The target was an isochorismatase-like domain-containing protein from bacteria.

Target sequence: MKDQRFTPQRSLLVMIDMQQRLMPAIEHGQRLVDQACRLMKAAQLLDIPVILVEENPAGLGATEERIRRAAPQAPVIVKMAFGAGDEAAVLEEFEKRRAAGRDQLVLAGAEAHVCVLQSALGLAARGYHVGVVSDCIGSRRAHDREVAIARMTGAGVSVLTREMIVFEWLASAAHPQFKAILDTVR

Starting binder sequence: SSDEERNERLREIFKKQYRELADWYDERSDKGELSDEEADALLDRLDDLDRAAYGTEADFEEGYRRVQQ

Modelled complex:
Amino acid sequence: MKDQRFTPQRSLLVMIDMQQRLMPAIEHGQRLVDQACRLMKAAQLLDIPVILVEENPAGLGATEERIRRAAPQAPVIVKMAFGAGDEAAVLEEFEKRRAAGRDQLVLAGAEAHVCVLQSALGLAARGYHVGVVSDCIGSRRAHDREVAIARMTGAGVSVLTREMIVFEWLASAAHPQFKAILDTVR
Amino acid sequence: SSDEERNERLREIFKKQYRELADWYDERSDKGELSDEEADALLDRLDDLDRAAYGTEADFEEGYRRVQQ
């Protein structure tokens, strides 16, 4: 069994479709936005790159302003495919990062059972080590989220919580950023 | 169409309220000044304002009803 733990050097944080016209439909959508902002803050403190993906922004609007402000330098890539890896421009960006050593894709966003699920399954099939941050994904209905998580688990996707991934990235309480990272968790 | 104009005016009011509360929340949250209970309550209010301001017609009715509570 290979070591399945995530490291800051190999990880890429991908925020999927956290868009202005979608989030009002998501169960506890603003709590999800808040959790995502905390995750992005932790990633940036650890020099983990963040990419934002948008589905059909003409229809769903731009990424939530609070998300964009939390990662103002993150590139935004537009897709029409549900699975992020099924859109050529998105896949090209991921493969560029993979060539630079970032083969661990950490996913958050919406909807858990559509774009997140299809991205996780498709990217895992392409050989990426995929993790999904379960308390940073959401759907209109809780049941769709629950079934999506179960399906991802069965497919070998690493199912994480925000605290789990942040502590895996830290690896040690002796990490120089330990206290700053702990503030994002609590 | 006066109902539509009133609803659009209400949406603009809720957009302003959402932005003001979101900015207030983010500032306090970044400083660690909110308890878990306070944060949960504020995020629930932000959800209601978000639905009223930016949601579909069905989300508007639900969000509007909740912000009146």

Every structure and effect described here came from computational prediction of the interface, not from measurement.

The Arg51Val mutant was about as good a predicted binder as the starting design, which remained the template. Arg51, on the binder's second helix, only grazed target Pro24 and Ile26, and valine still brushed Pro24, so there was probably little to lose.

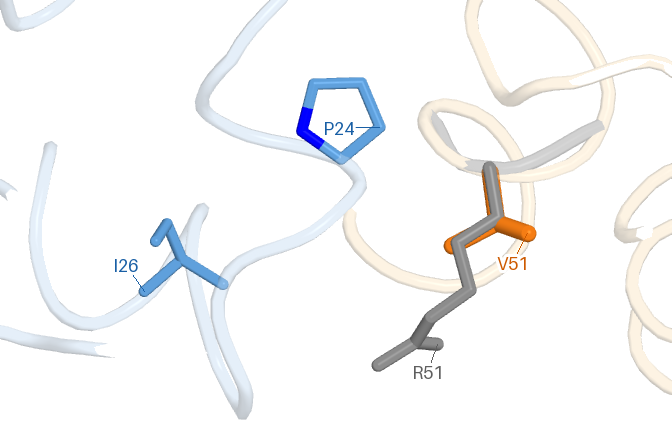
Arg51Val beside target Pro24 and Ile26, with the old side chain in gray, the new in orange and target residues in blue. Dashes in these pictures mark polar contacts in a single prediction; a bond that most other predictions lack is treated as absent in the text.

Leu43Met/Gly55Pro gave a far poorer predicted binder. In the template, Leu43 rested against target Arg31 and Asp34, while the loop residue Gly55 lay just within reach of target Pro24. The mutant could not be placed reliably. Altered packing or a loop constrained by proline might have been responsible.

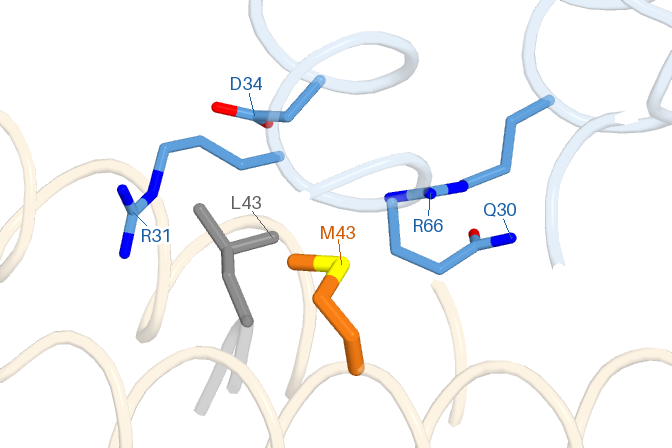
Leu43Met with target Gln30, Arg31, Asp34 and Arg66.

The single mutation Tyr54Arg made a much poorer predicted binder. Tyr54, on the second helix, had packed against target Gln20, and with arginine no dependable arrangement of the complex emerged. A flexible, charged side chain apparently could not substitute for the aromatic ring.

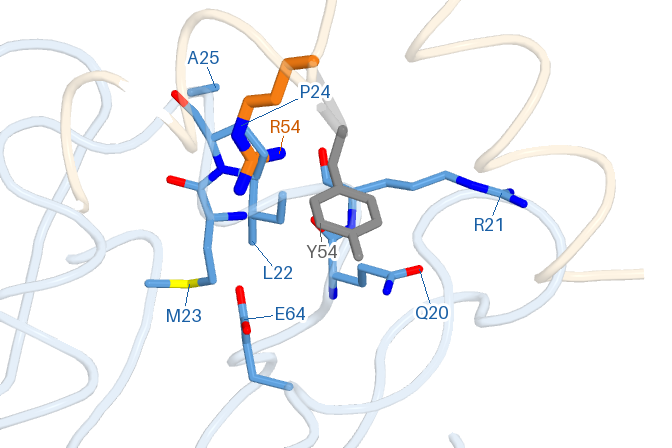
Tyr54Arg laid onto the template's pose, near target Gln20 to Ala25 and Glu64.

With Arg51Lys, the design was neither a better nor a poorer predicted binder. Lysine packed against target Pro24 and hydrogen-bonded to its backbone, where arginine had made only glancing contact. Binder Asp47, however, lost its packing against target His28, perhaps offsetting the gain.

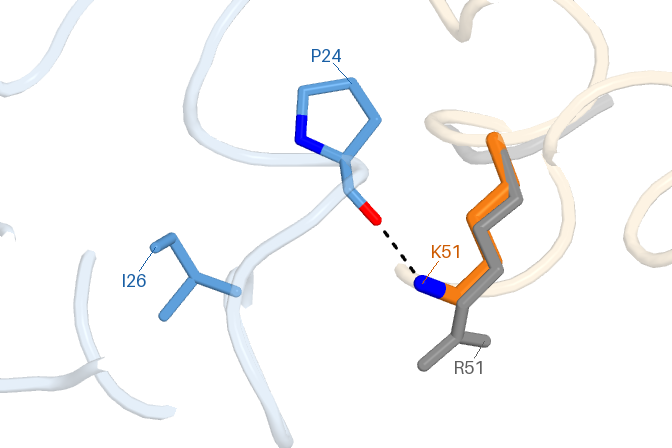
Arg51Lys beside target Pro24 and Ile26.

Asp26Glu/Asp50Asn produced a better predicted binder and became the template. On the first helix, Asp26 had formed a salt bridge with target Arg66 but lay near the like-charged target Asp34. The longer glutamate avoided that pairing, packed against Arg66 and bridged to both Arg66 and target Arg69. On the second helix, Asp50 had similarly sat close to target Glu64. Neutral asparagine hydrogen-bonded to Glu64 instead and stayed against target Gln30, although it gave up the hydrogen bond to Gln30 and the packing with target Pro24. Relief of charge repulsion was plausible at both sites, but neither mutation was tested alone.

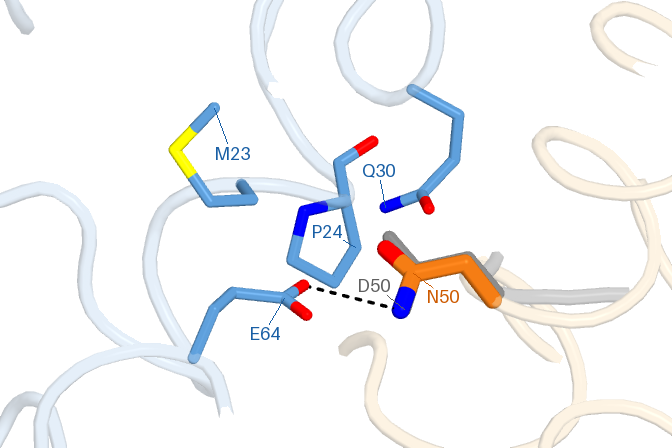
Asp50Asn with target Met23, Pro24, Gln30 and Glu64.

The Arg19Gly/Arg51Lys mutant was comparable to the new template as a predicted binder and was not retained. Glycine removed a marginal contact between the first helix and target Glu65. Lysine again added a hydrogen bond to the backbone of target Pro24, against which Arg51 now already packed, with no evident benefit.

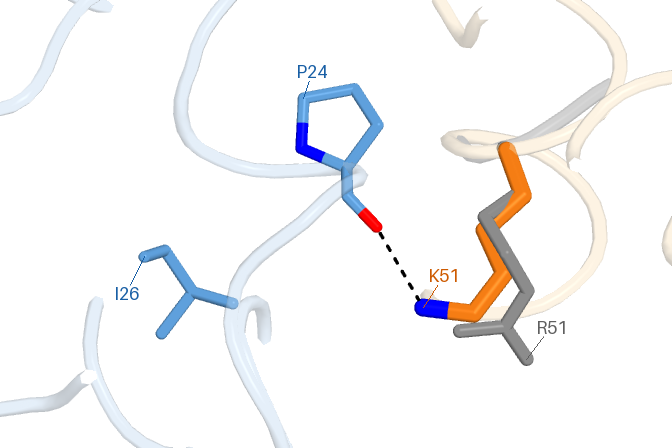
Arg51Lys in the double mutant, near target Pro24 and Ile26.

A far poorer predicted binder resulted from Tyr25Lys/Asp44Gln. Binder Tyr25 had both packed against and hydrogen-bonded to target Asp34, whereas binder Asp44 only skimmed target His28 in this template. Loss of the tyrosine therefore seemed the likelier cause, but the mutations were not separated, and the mutant's placement was too uncertain to interpret.

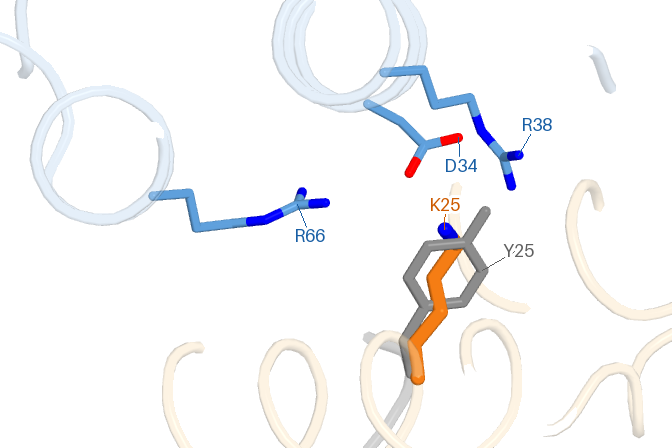
Tyr25Lys superimposed on the template's pose, with target Asp34, Arg38 and Arg66.

Tyr25Met/Glu26Asp was a much poorer predicted binder. Methionine kept no stable contact where tyrosine had engaged target Asp34. The restored aspartate still formed salt bridges with target Arg66 and Arg69, but brought its negative charge back near Asp34. The missing ring and the renewed repulsion could both have contributed.

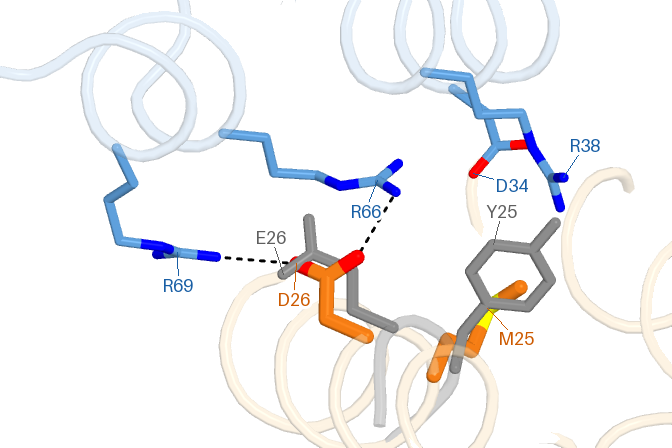
Tyr25Met/Glu26Asp with target Asp34, Arg38, Arg66 and Arg69.

Introducing Tyr18Ile/Glu26Leu yielded a far poorer predicted binder. Tyr18, on the first helix, had lain against target Gln30 and hydrogen-bonded to it and to target Glu64, while binder Glu26 had paired with target Arg66 and Arg69. Neither aliphatic replacement could make such polar bonds, and neither maintained contact. The binder shifted, and its Asn50 lost the hydrogen bond to Glu64.

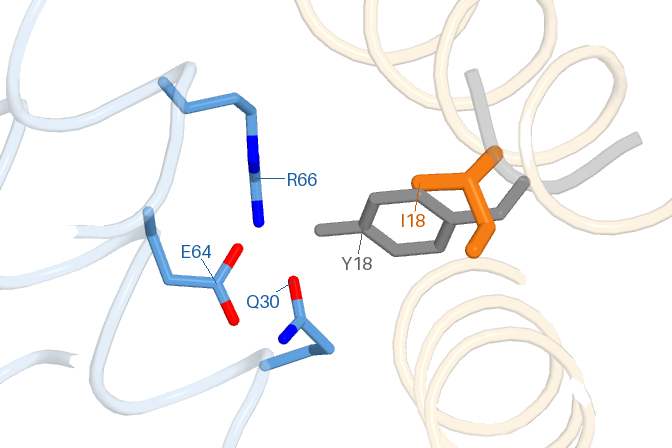
Tyr18Ile with target Gln30, Glu64 and Arg66.

Glu8Ala left the design essentially unchanged as a predicted binder and was not carried forward. Neither residue at this first-helix position made lasting contact with the target. The hydrogen bond between binder Asn50 and target Glu64 disappeared, suggesting that it was dispensable.

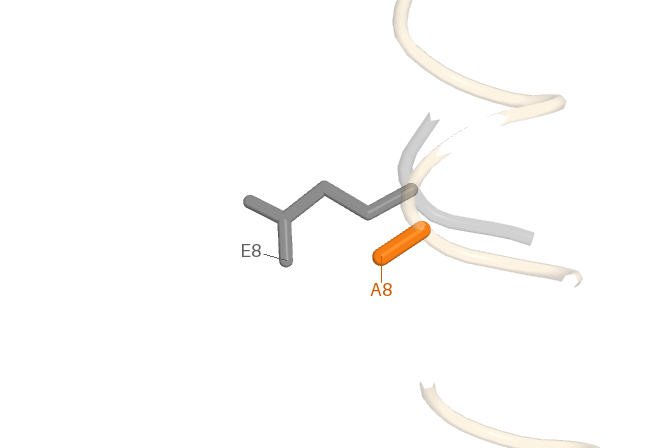
Glu8Ala, with no target residue near enough to be drawn.

The Asp59Glu mutant was a better predicted binder and replaced the template. Asp59, on the third helix, had scarcely reached target Pro24. With an extra methylene group, glutamate packed against target Pro24 and Ala25 and formed a salt bridge with target Arg140, so its greater reach probably explained the gain. Binder Asn50 also settled against Pro24 while losing its hydrogen bond to target Glu64.

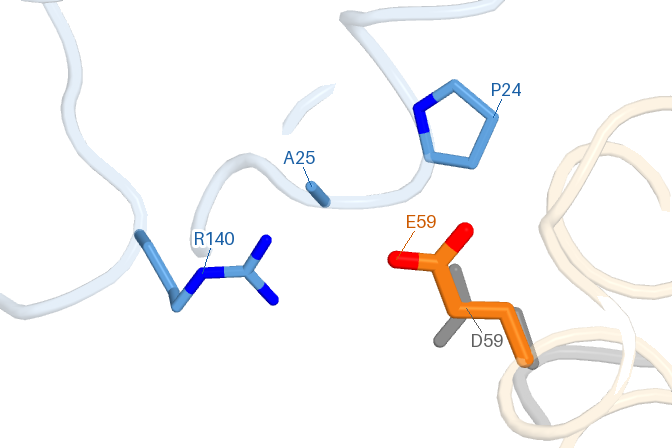
Asp59Glu with target Pro24, Ala25 and Arg140.

Leu43Asn/Glu59Gln gave a roughly equivalent predicted binder, so the template stood. Glutamine stayed against target Pro24 but lost the contacts with Ala25 and Arg140. Asparagine preserved leucine's packing with target Arg31 and Asp34, added packing with Gln30 and hydrogen-bonded to Arg66. Elsewhere, binder Ala22 and Asp40 came to rest against target Arg66 and Arg31, respectively, and binder Glu26 gained a salt bridge with target Lys41. Gains and losses may have cancelled.

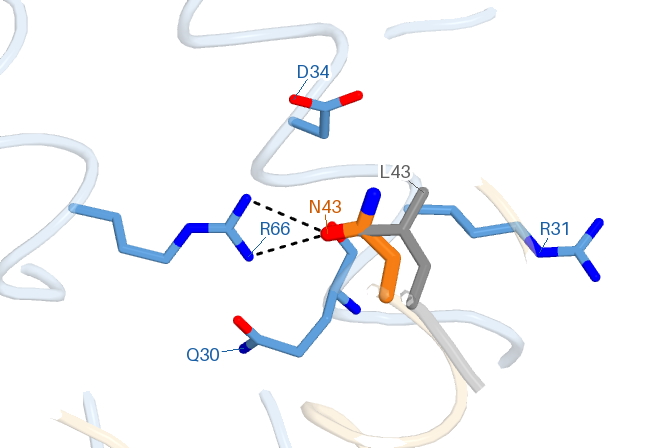
Leu43Asn among target Gln30, Arg31, Asp34 and Arg66.

With Trp24Tyr/Thr56Asn, the design became a better predicted binder, and both mutations entered the template. Neither position 24, on the first helix, nor position 56, in a loop, touched the target consistently before or after. The contacts did not explain this improvement.

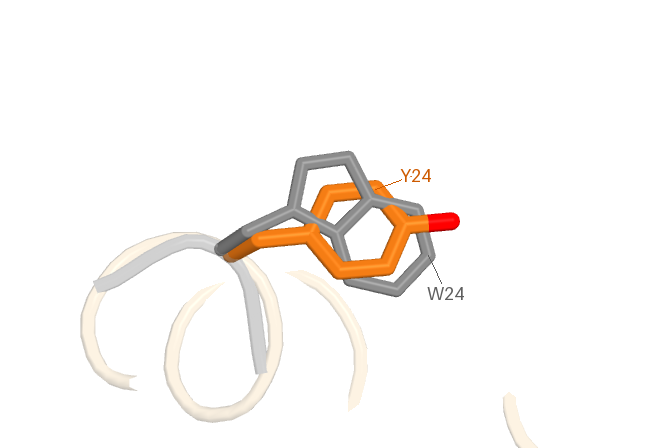
Trp24Tyr, with no target residue close enough to be shown.

Leu43Phe/Glu59Arg made a poorer predicted binder. Phenylalanine still packed against target Arg31 and Asp34 and also reached Gln30. Arginine, however, lost glutamate's packing with target Pro24 and Ala25 and placed a positive charge near target Arg140, a plausible cause that was not isolated. Binder Tyr25 gained a hydrogen bond to target Arg38, but binder Asp30 lost its salt bridge with target Lys41, and binder Asp47 its packing with target His28.

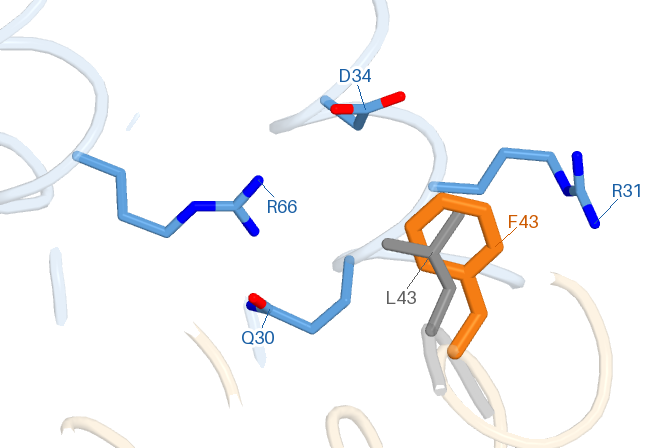
Leu43Phe among target Gln30, Arg31, Asp34 and Arg66.

The Asp23Asn/Asp47Arg mutant was a far poorer predicted binder. Binder Asp23 had formed a salt bridge with target Arg69. Binder Asp47 had nestled against target His28 and Gln30, accepting hydrogen bonds from the backbone of Gly29 and Gln30, a role that an arginine side chain cannot fill. No trustworthy model of the complex was obtained, and the loss of either carboxylate could have been the reason.

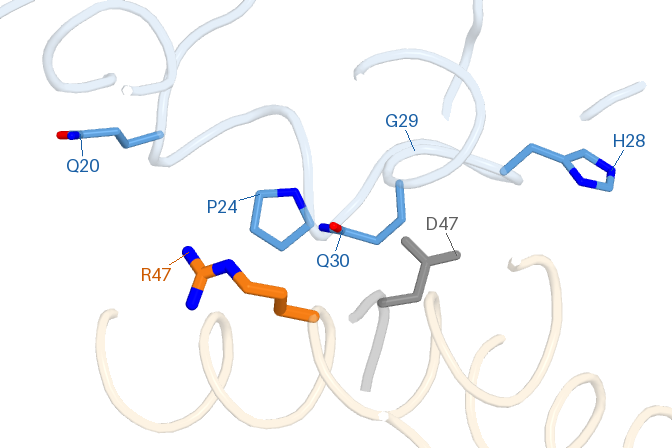
Asp47Arg with target Gln20, Pro24, His28, Gly29 and Gln30.

Combining Arg51Ile/Gly55Arg led to a much poorer predicted binder. Isoleucine retained the packing against target Pro24, and the new loop arginine packed there and hydrogen-bonded to its backbone, where glycine had hardly made contact. Yet the binder moved, and its Glu59 no longer lay against Pro24. Crowding around this proline may have outweighed the added contacts.

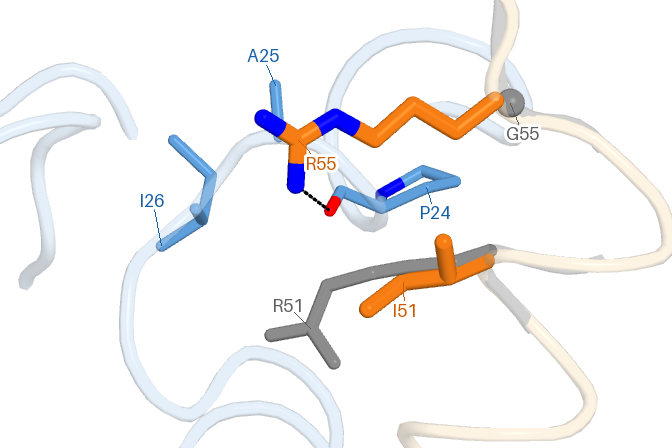
Arg51Ile/Gly55Arg beside target Pro24, Ala25 and Ile26.

The best design overall carried Trp24Tyr/Asp26Glu/Asp50Asn/Thr56Asn/Asp59Glu. It was a far better predicted binder than the starting design, and its interface was modelled with confidence.

Final binder sequence: SSDEERNERLREIFKKQYRELADYYEERSDKGELSDEEADALLDRLDDLNRAAYGNEAEFEEGYRRVQQ

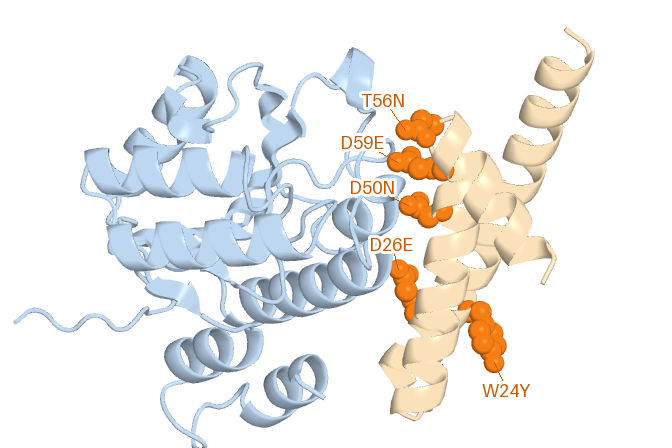
The final complex, with the target in pale blue, the binder in pale orange and side chains that differ from the start as orange spheres.

Taken together, the predictions favored a largely polar binding face matched to the target's local charges. Acidic side chains at binder positions 23, 26, 30 and 40 met target Arg69, Arg66, Lys41 and Arg31, while binder Asp47 engaged the backbone of target Gly29 and Gln30. Near the target's own acids, Asp34 and Glu64, the preferred combination was a longer glutamate at binder position 26 and a neutral asparagine at 50. Binder tyrosines 18, 25 and 54 lay against target Gln30, Asp34 and Gln20, respectively. Every mutant lacking one was a far poorer predicted binder, although only Tyr54 was replaced alone. At binder position 59, glutamate was favored over aspartate, apparently for its reach to target Pro24 and Ala25. Binder Leu43 and Leu46 supplied further packing, and position 51 tolerated valine or lysine.

The predictions argued against removing the interface tyrosines or the carboxylates at binder positions 23, 26 and 47, placing positive charge near target Arg140, or replacing binder Gly55 with proline or arginine, though most of these cautions rested on paired mutations.